Mutating a minibinder against a DUF86 domain-containing protein

The target was a DUF86 domain-containing protein from Acidobacteriota.

Target sequence: MKKPNDVDRLHHILDAIAKLEKYLKDFDFQKFQSDELTIDAVVRNVEIIGEAITCLDRGLKAKYPKIEWQFATAMRNRLIHGYFDVDAKIVWNTTQNDLPRLKAEVKEILEDLS

Starting binder sequence: MSLREEVIEKLKEYFNELTGGDGDFSFDDFLEEFGLDSIESTDDEEELLELFFSVFDILKFYARNVVGDEELLKKISDLKDELIEYKKENQ

Predicted starting complex, target first:
Amino acid sequence: MKKPNDVDRLHHILDAIAKLEKYLKDFDFQKFQSDELTIDAVVRNVEIIGEAITCLDRGLKAKYPKIEWQFATAMRNRLIHGYFDVDAKIVWNTTQNDLPRLKAEVKEILEDLS
Amino acid sequence: MSLREEVIEKLKEYFNELTGGDGDFSFDDFLEEFGLDSIESTDDEEELLELFFSVFDILKFYARNVVGDEELLKKISDLKDELIEYKKENQ
């Protein structure tokens, strides 16, 4: 079942991904791992994505069971249990592996709702 | 063996493959950490499936982004797909 708020939340997810694409323009992992400010900004925006996902209607998420809705929760949990430092490689991998897939999936949901 | 027991046994197997089976951080510890421990006891089949999907997604994240084990990622993905199909066939 679709709620009026779900479309807004899906757009917030896309906005956060667009910010991350801008922040990471011309980055590779070597540059990323040494840029603590950029790492913090990426972590912050993945958390924003995770919050938006949590607020999405359960019925909507159930219609797209192949989408890996819990990736942001998994990333945050791994970072909390990192011993002294944020594990930059895990954050980087999330931006390279999970976010492009999520972007395409969210666009598909928005088209289905239109 | 029930569907619940069969899926949990597989998830424990995949979890142990991801962690190397060292025993310091158990599958039960993992479930509690994520608030998913009701997977072992809930009477609600829809809730059970949602909990399974959450565990699949977390294990897939670890396989993909932490360990880099594509073979295990495929095994986890295949089991999730089987449950997605099961859910559709039993609605």
């Amino acid at each position: 079942m679709k709620k009026p708020n779900d479309v807004d939340r899906l757009h917030h997810i896309l906005d956060a991904i667009a910010k991350l694409e801008k922040y990471l323009k011309d980055f590779d992992f070597q540059k990323f791992q040494s840029d603590e400010l950029t790492i913090d900004a990426v972590v912050r925006n993945v958390e924003i994505i995770g919050e938006a996902i949590t607020c999405l209607d359960r019925g909507l998420k159930a219609k797209y069971p192949k989408i890996e809705w819990q990736f942001a929760t998994a990333m945050r949990n791994r970072l909390i249990h990192g011993y002294f430092d944020v594990d930059a490689k895990i954050v980087w991998n999330t931006t390279q592996n999970d976010l492009p897939r999520l972007k395409a999936e969210v666009k598909e949901i928005l088209e289905d709702l239109s | 063996m029930s569907l619940r027991e069969e899926v949990i046994e597989k998830l424990k197997e995949y979890f142990n493959e991801l962690t190397g089976g060292d025993g310091d951080f158990s599958f039960d510890d993992f479930l509690e950490e994520f608030g998913l421990d009701s997977i072992e006891s809930t009477d609600d089949e829809e809730e059970l499936l949602e909990l399974f999907f959450s565990v699949f997604d977390i294990l897939k994240f670890y396989a993909r982004n932490v360990v880099g084990d594509e073979e295990l990622l495929k095994k986890i993905s295949d089991l999730k797909d089987e449950l997605i199909e099961y859910k559709k066939e039993n609605q």

All structures and binding outcomes described here were predicted by computation, and none was measured in an experiment.

Trial 1. The mutation R64I replaced an arginine on binder helix 4 that formed salt bridges with target E68 and D98, rested against N97 and lay near the like-charged R101. It ranked far below the starting design, which remained the reference. The calculation could not place the variant reliably on the target, probably because isoleucine offered the acidic residues no polar partner.

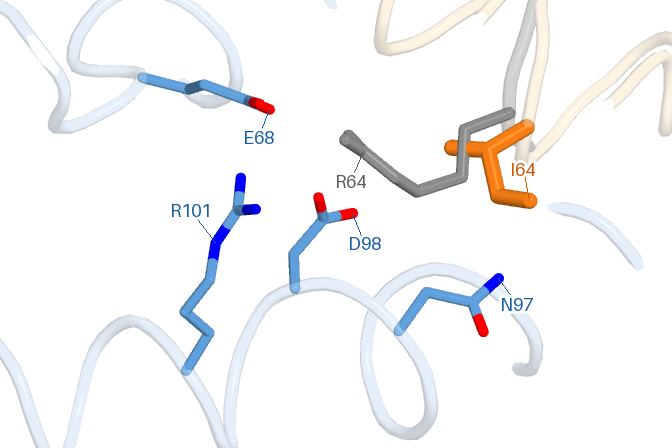
R64I, with the old side chain in gray, the new one in orange, and target E68, N97, D98 and R101 in blue. Here and below, any dashes link polar atoms that lie close in one sampled model; only those that persist from model to model count as bonds in the text.

Trial 2. R64N exchanged the same arginine, the partner of target E68 and D98, for a short, neutral amide. The calculation disfavored it. Asparagine only grazed target N97, and the salt bridges were gone, suggesting that polarity alone could not replace arginine's charge and reach.

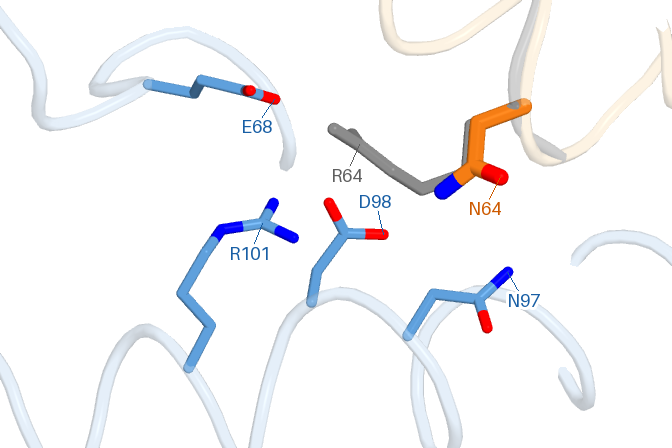
R64N beside target E68, N97, D98 and R101.

Trial 3. V66G removed a helix 4 side chain that leaned on target I90. This variant scored below the reference. Glycine hardly reached I90, and although binder Y62 gained contacts with target A74, binder E33 lost its hydrogen bond to target N77. Reduced nonpolar packing and glycine's tendency to loosen helices may both have contributed.

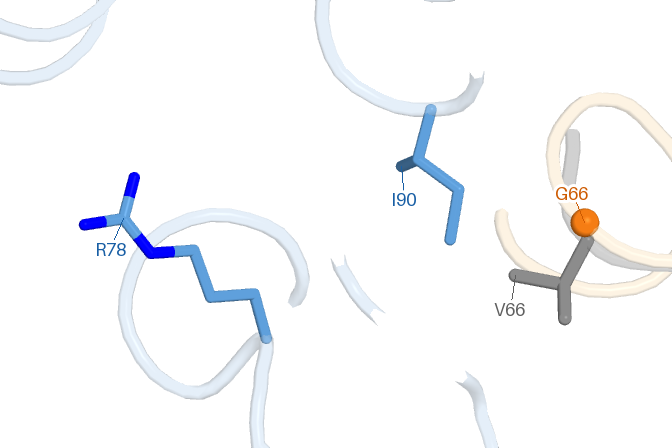
V66G with target R78 and I90.

Trial 4. I58Q/K80Y changed a helix 4 isoleucine lying against target A74 and a helix 5 lysine hydrogen-bonded to the backbone of target P65. The pair ranked lower. Both replacements kept those contacts, and tyrosine added packing against P65. Elsewhere, binder F34 traded target T73 and A74 for H81, while binder F25 and E33 met target Y83. That rearrangement may have been costly, but neither mutation could be singled out.

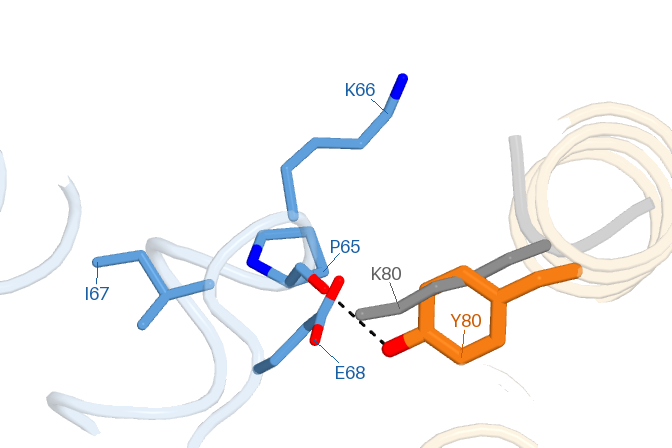
K80Y near target P65, K66, I67 and E68.

Trial 5. F61N replaced the helix 4 phenylalanine nestled among target F71, A74, M75, I90 and T94. It was disfavored by the calculation. Asparagine still touched A74 and formed a hydrogen bond to target D98, but the other packing disappeared, as did binder E33's contacts with target N77 and H81. A new polar bond apparently could not make up for vacating a largely hydrophobic pocket.

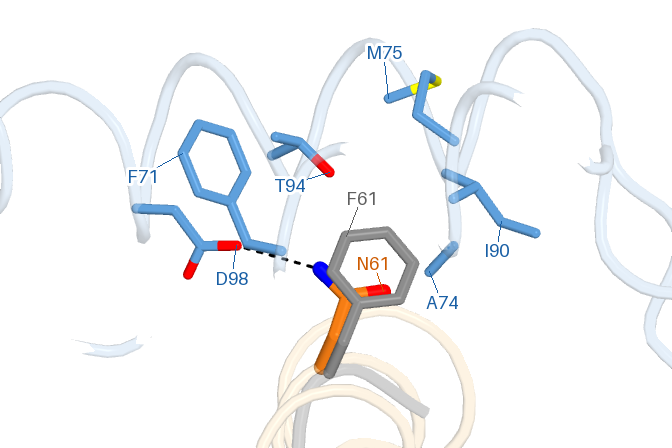
F61N among target F71, A74, M75, I90, T94 and D98.

Trial 6. D57E/Y62S altered two helix 4 residues: D57 lay against target E68 and Q70 and hydrogen-bonded to the W69 backbone, while Y62 hydrogen-bonded to target N77. The variant scored far below the reference, with no dependable binding geometry. Glutamate may have been too long for its site, or serine too short to reach N77, and the trial did not separate these possibilities.

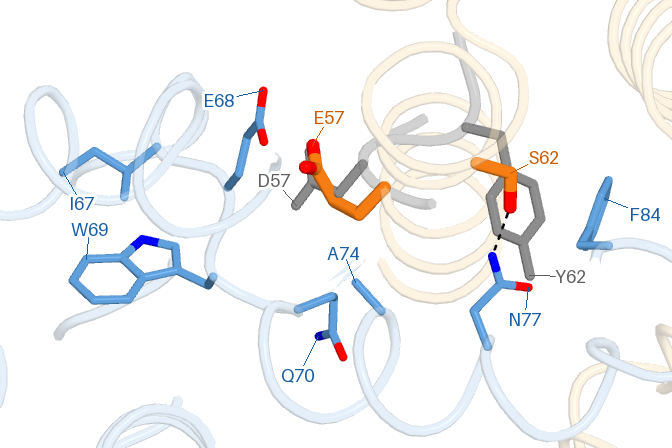
D57E/Y62S with target E68, W69, Q70, A74 and N77.

Trial 7. D81R reversed the charge of a helix 5 aspartate that formed a salt bridge with target K66. The design ranked lower. Arginine found no lasting partner, and binder E33 lost its bond to target N77. The likeliest cost was replacing an attraction to the lysine with a like charge.

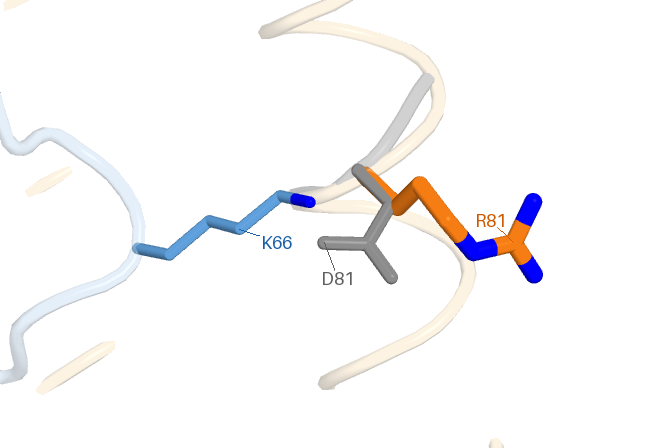
D81R and target K66.

Trial 8. E47D shortened a helix 4 glutamate that had no consistent contact with the target. The calculation favored it, and it became the reference. D47 formed a salt bridge with target R58, and binder E50, already paired with that arginine, now also packed against it. The shorter side chain seemed to position its charge better, outweighing the loss of binder E33's hydrogen bond to target N77.

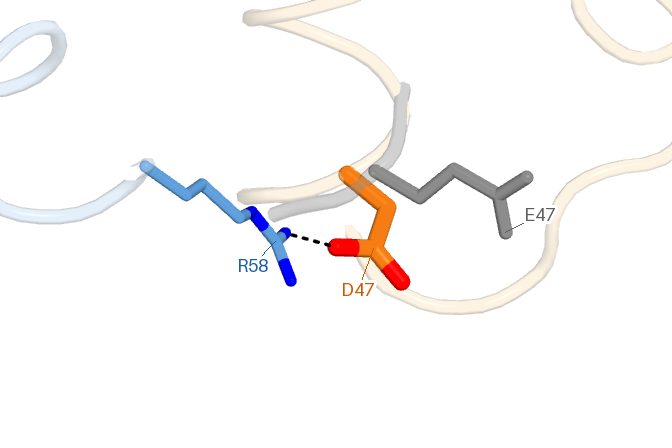
E47D and target R58.

Trial 9. D57N, made with E47D in place, neutralized the aspartate that touched target E68 and Q70 and bonded to the W69 backbone. It scored above the reference and was carried forward. Asparagine kept the packing and hydrogen-bonded to Q70 instead. New hydrogen bonds also linked binder S54 to target Q70, and binder K80 and K87 to the backbones of target K66 and A62, respectively. Removing a negative charge beside E68 plausibly eased repulsion while preserving the side chain's shape.

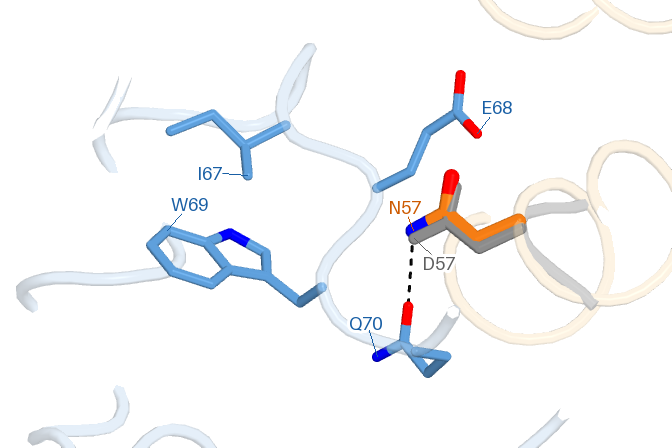
D57N alongside target I67, E68, W69 and Q70.

Trial 10. F61S/R64K replaced both the ring in the pocket around target F71 and the arginine paired with target E68 and D98. The combination was strongly disfavored, and no trustworthy model of the complex emerged. Serine presumably left the pocket unfilled. Lysine retained a positive charge, but whether it could substitute for arginine by itself remained unknown.

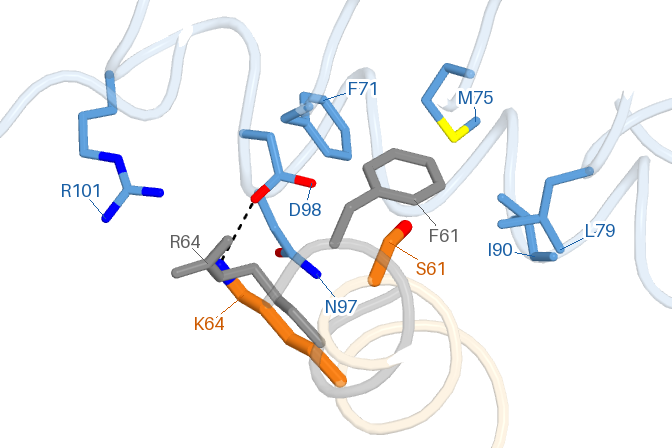
F61S/R64K with target F71, M75, I90, N97, D98 and R101.

Trial 11. E33D shortened a helix 2 glutamate that, in the current reference, rested on target H81 and hydrogen-bonded to H81 and Y83. The variant ranked about level and was not adopted. Aspartate merely brushed target N77 and H81, so the glutamate's bonds probably contributed little to predicted binding.

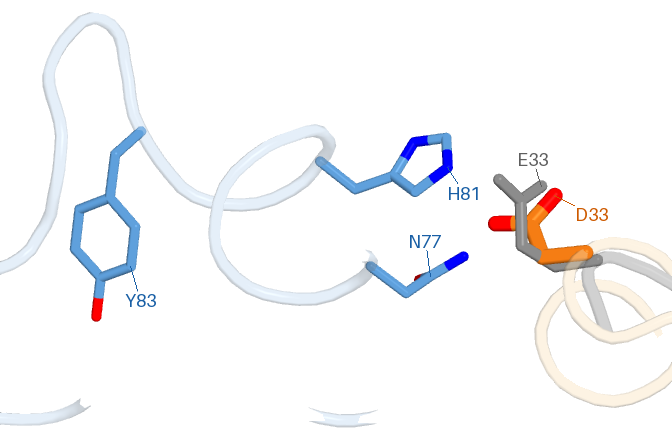
E33D near target N77, H81 and Y83.

Trial 12. F61A cut the ring that contacted target F71, A74, M75, I90 and T94 back to a methyl group. It scored below the reference. Alanine made only glancing contacts, and the binder shifted, bringing its I58 against target T73 and its Y62 against target A74 while its E33 left target H81. As with F61N, the pocket appeared to need more nonpolar bulk.

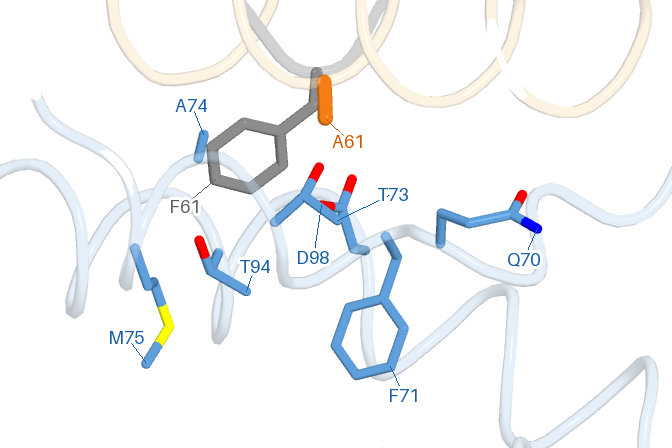
F61A amid target Q70, F71, T73, A74, M75 and T94.

Trial 13. I58V trimmed one carbon from the isoleucine that sat against target A74. The calculation showed no real preference, so the reference kept isoleucine. Valine maintained the contact with A74, suggesting that either branched, nonpolar side chain could cover this small patch.

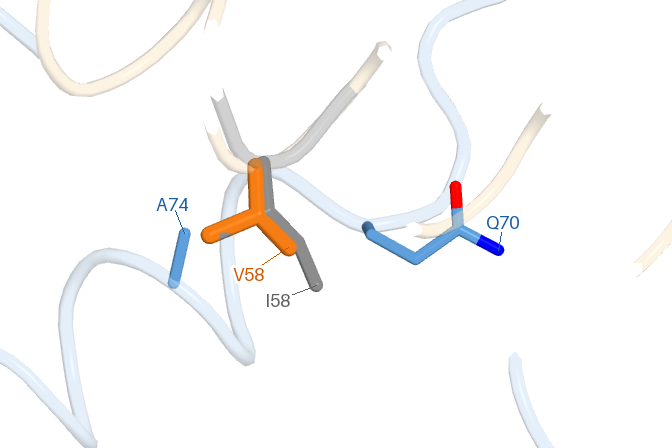
I58V beside target Q70 and A74.

Trial 14. R64Y/K80M removed two positive charges, the arginine bridging target E68 and D98 and the lysine bonded to the backbones of target P65 and K66. This design ranked far lower, and its placement on the target was uncertain. Tyrosine could not form salt bridges, nor could methionine donate lysine's hydrogen bonds. The earlier results at binder position 64 made R64Y a likely contributor, though its share was not isolated.

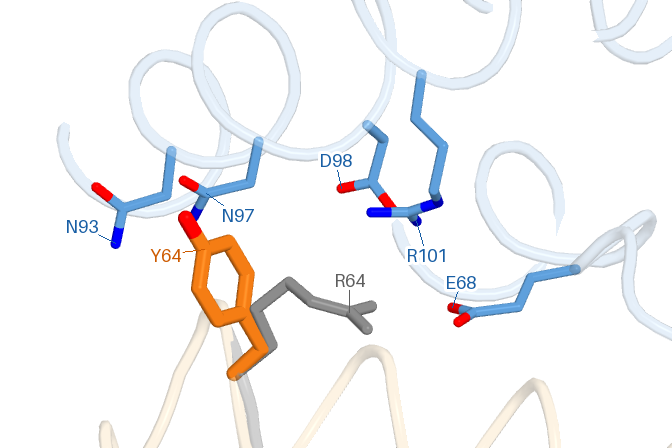
R64Y, overlaid on the earlier design's pose, with target E68, N93, N97, D98 and R101.

Trial 15. N57L put a similarly sized hydrocarbon in place of the amide that touched target E68 and hydrogen-bonded to Q70. The calculation heavily disfavored it and gave no credible bound arrangement. Leucine's side chain could not hydrogen-bond, which probably made it a poor match for this polar target loop.

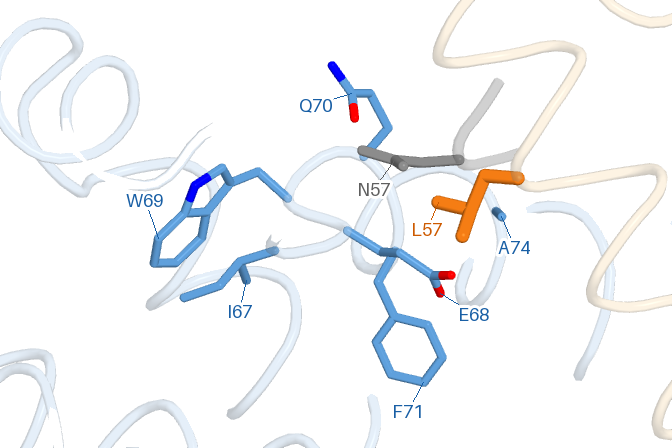
N57L with target I67, E68, W69, Q70, F71 and A74.

Trial 16. T19L/N57Q changed a binder loop threonine with no persistent target contact and lengthened the amide beside target E68 and Q70. The result scored far below the reference. L19 made no stable contact, while Q57 kept the packing and bonded to the backbone of the target loop. However, binder D47 lost its salt bridge to target R58, binder E50 stopped packing against R58, and binder E33 lost its bond to target H81. The longer amide may have displaced helix 4, although an effect of T19L could not be excluded.

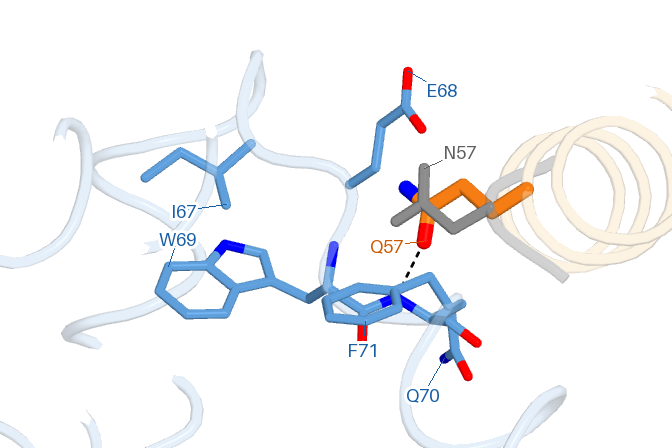
N57Q alongside target I67, E68, W69, Q70 and F71.

Trial 17. F61E introduced an acid where phenylalanine had packed among target F71, A74, M75, I90 and T94. It ranked far lower, leaving the binding mode unresolved. Burying a negative charge in a mostly nonpolar pocket, close to target D98, was probably more costly than underfilling it with alanine or asparagine.

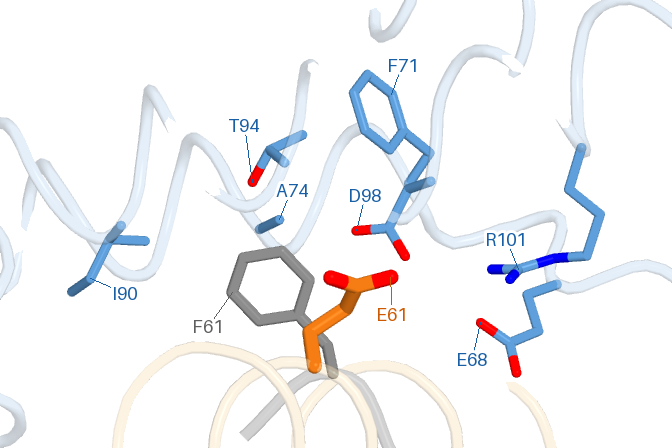
F61E among target E68, F71, A74, I90, T94 and D98.

Trial 18. N65L replaced a helix 4 asparagine that hydrogen-bonded to target N97 and D98 and met N93 through packing and a backbone hydrogen bond. It was strongly disfavored by the calculation, which could not settle on a reliable complex. The amide's bonds, which leucine could not reproduce, likely helped anchor this end of the helix.

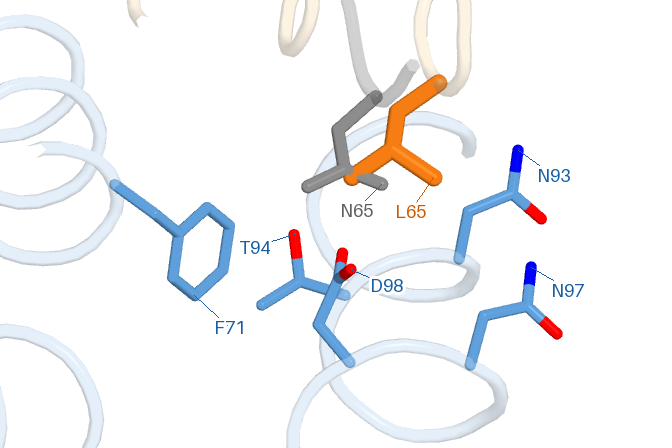
N65L with target F71, N93, T94, N97 and D98.

Trial 19. T19G/K60M changed the binder loop threonine, which had no regular target partner, and a helix 4 lysine that packed against target E68 and formed a salt bridge with it. The pair ranked higher and became the reference. M60 kept the packing without the salt bridge, and G19 made no lasting contact, so the contacts did not explain the gain. Methionine's fit or greater loop freedom might have helped, but neither mutation was tested alone.

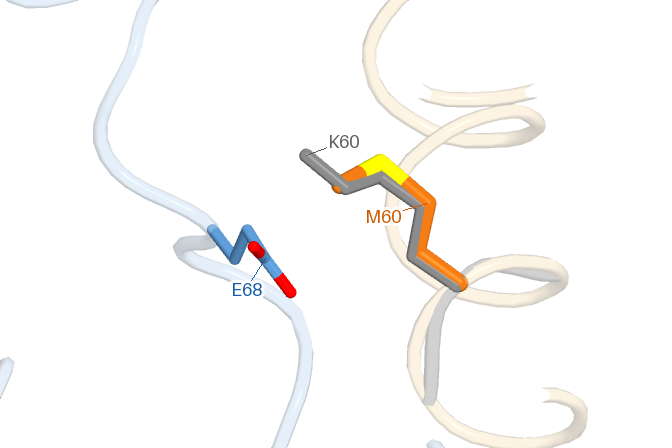
K60M and target E68.

The best design overall was T19G/E47D/D57N/K60M, which ranked far above the starting binder and had a confidently predicted interface.

Final binder sequence: MSLREEVIEKLKEYFNELGGGDGDFSFDDFLEEFGLDSIESTDDEEDLLELFFSVFNILMFYARNVVGDEELLKKISDLKDELIEYKKENQ

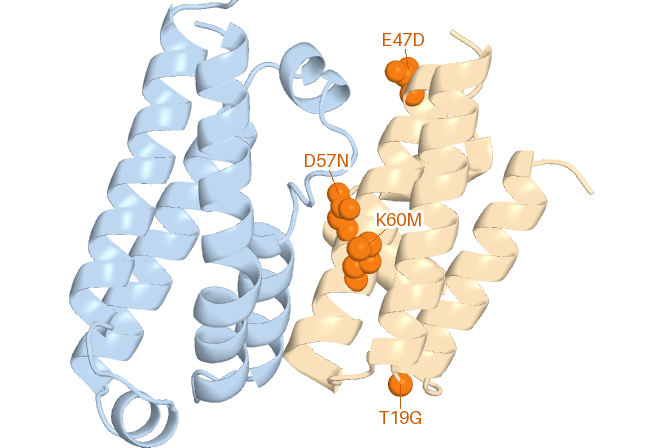
The whole final complex, with the target in pale blue, the binder in pale orange and the side chains changed from the start as orange spheres.

The predictions favored an interface carried by binder helix 4. At its center, position 61 called for a large hydrophobic side chain, with phenylalanine filling the pocket of target F71, A74, M75, I90 and T94. Nearby, the calculation preferred arginine at 64, reaching target E68, and asparagine at 65, bonding to target N97 and D98. Asparagine was also the best residue tried at 57, where a short, neutral amide suited target E68 and Q70. Isoleucine or valine at 58 and valine at 66 supplied the flanking nonpolar contacts.

Around this core, the favored designs placed binder D47 and E50 against target R58, binder D81 against target K66, and binder K80 along the backbone of target P65 and K66. Binder M60 and G19 were supported only as a pair, and position 33 accepted either acid. The predictions argued against small or acidic residues at binder position 61, loss of the positive charge at 64, leucine at 57 or 65, glycine at 66 and charge reversal at 81.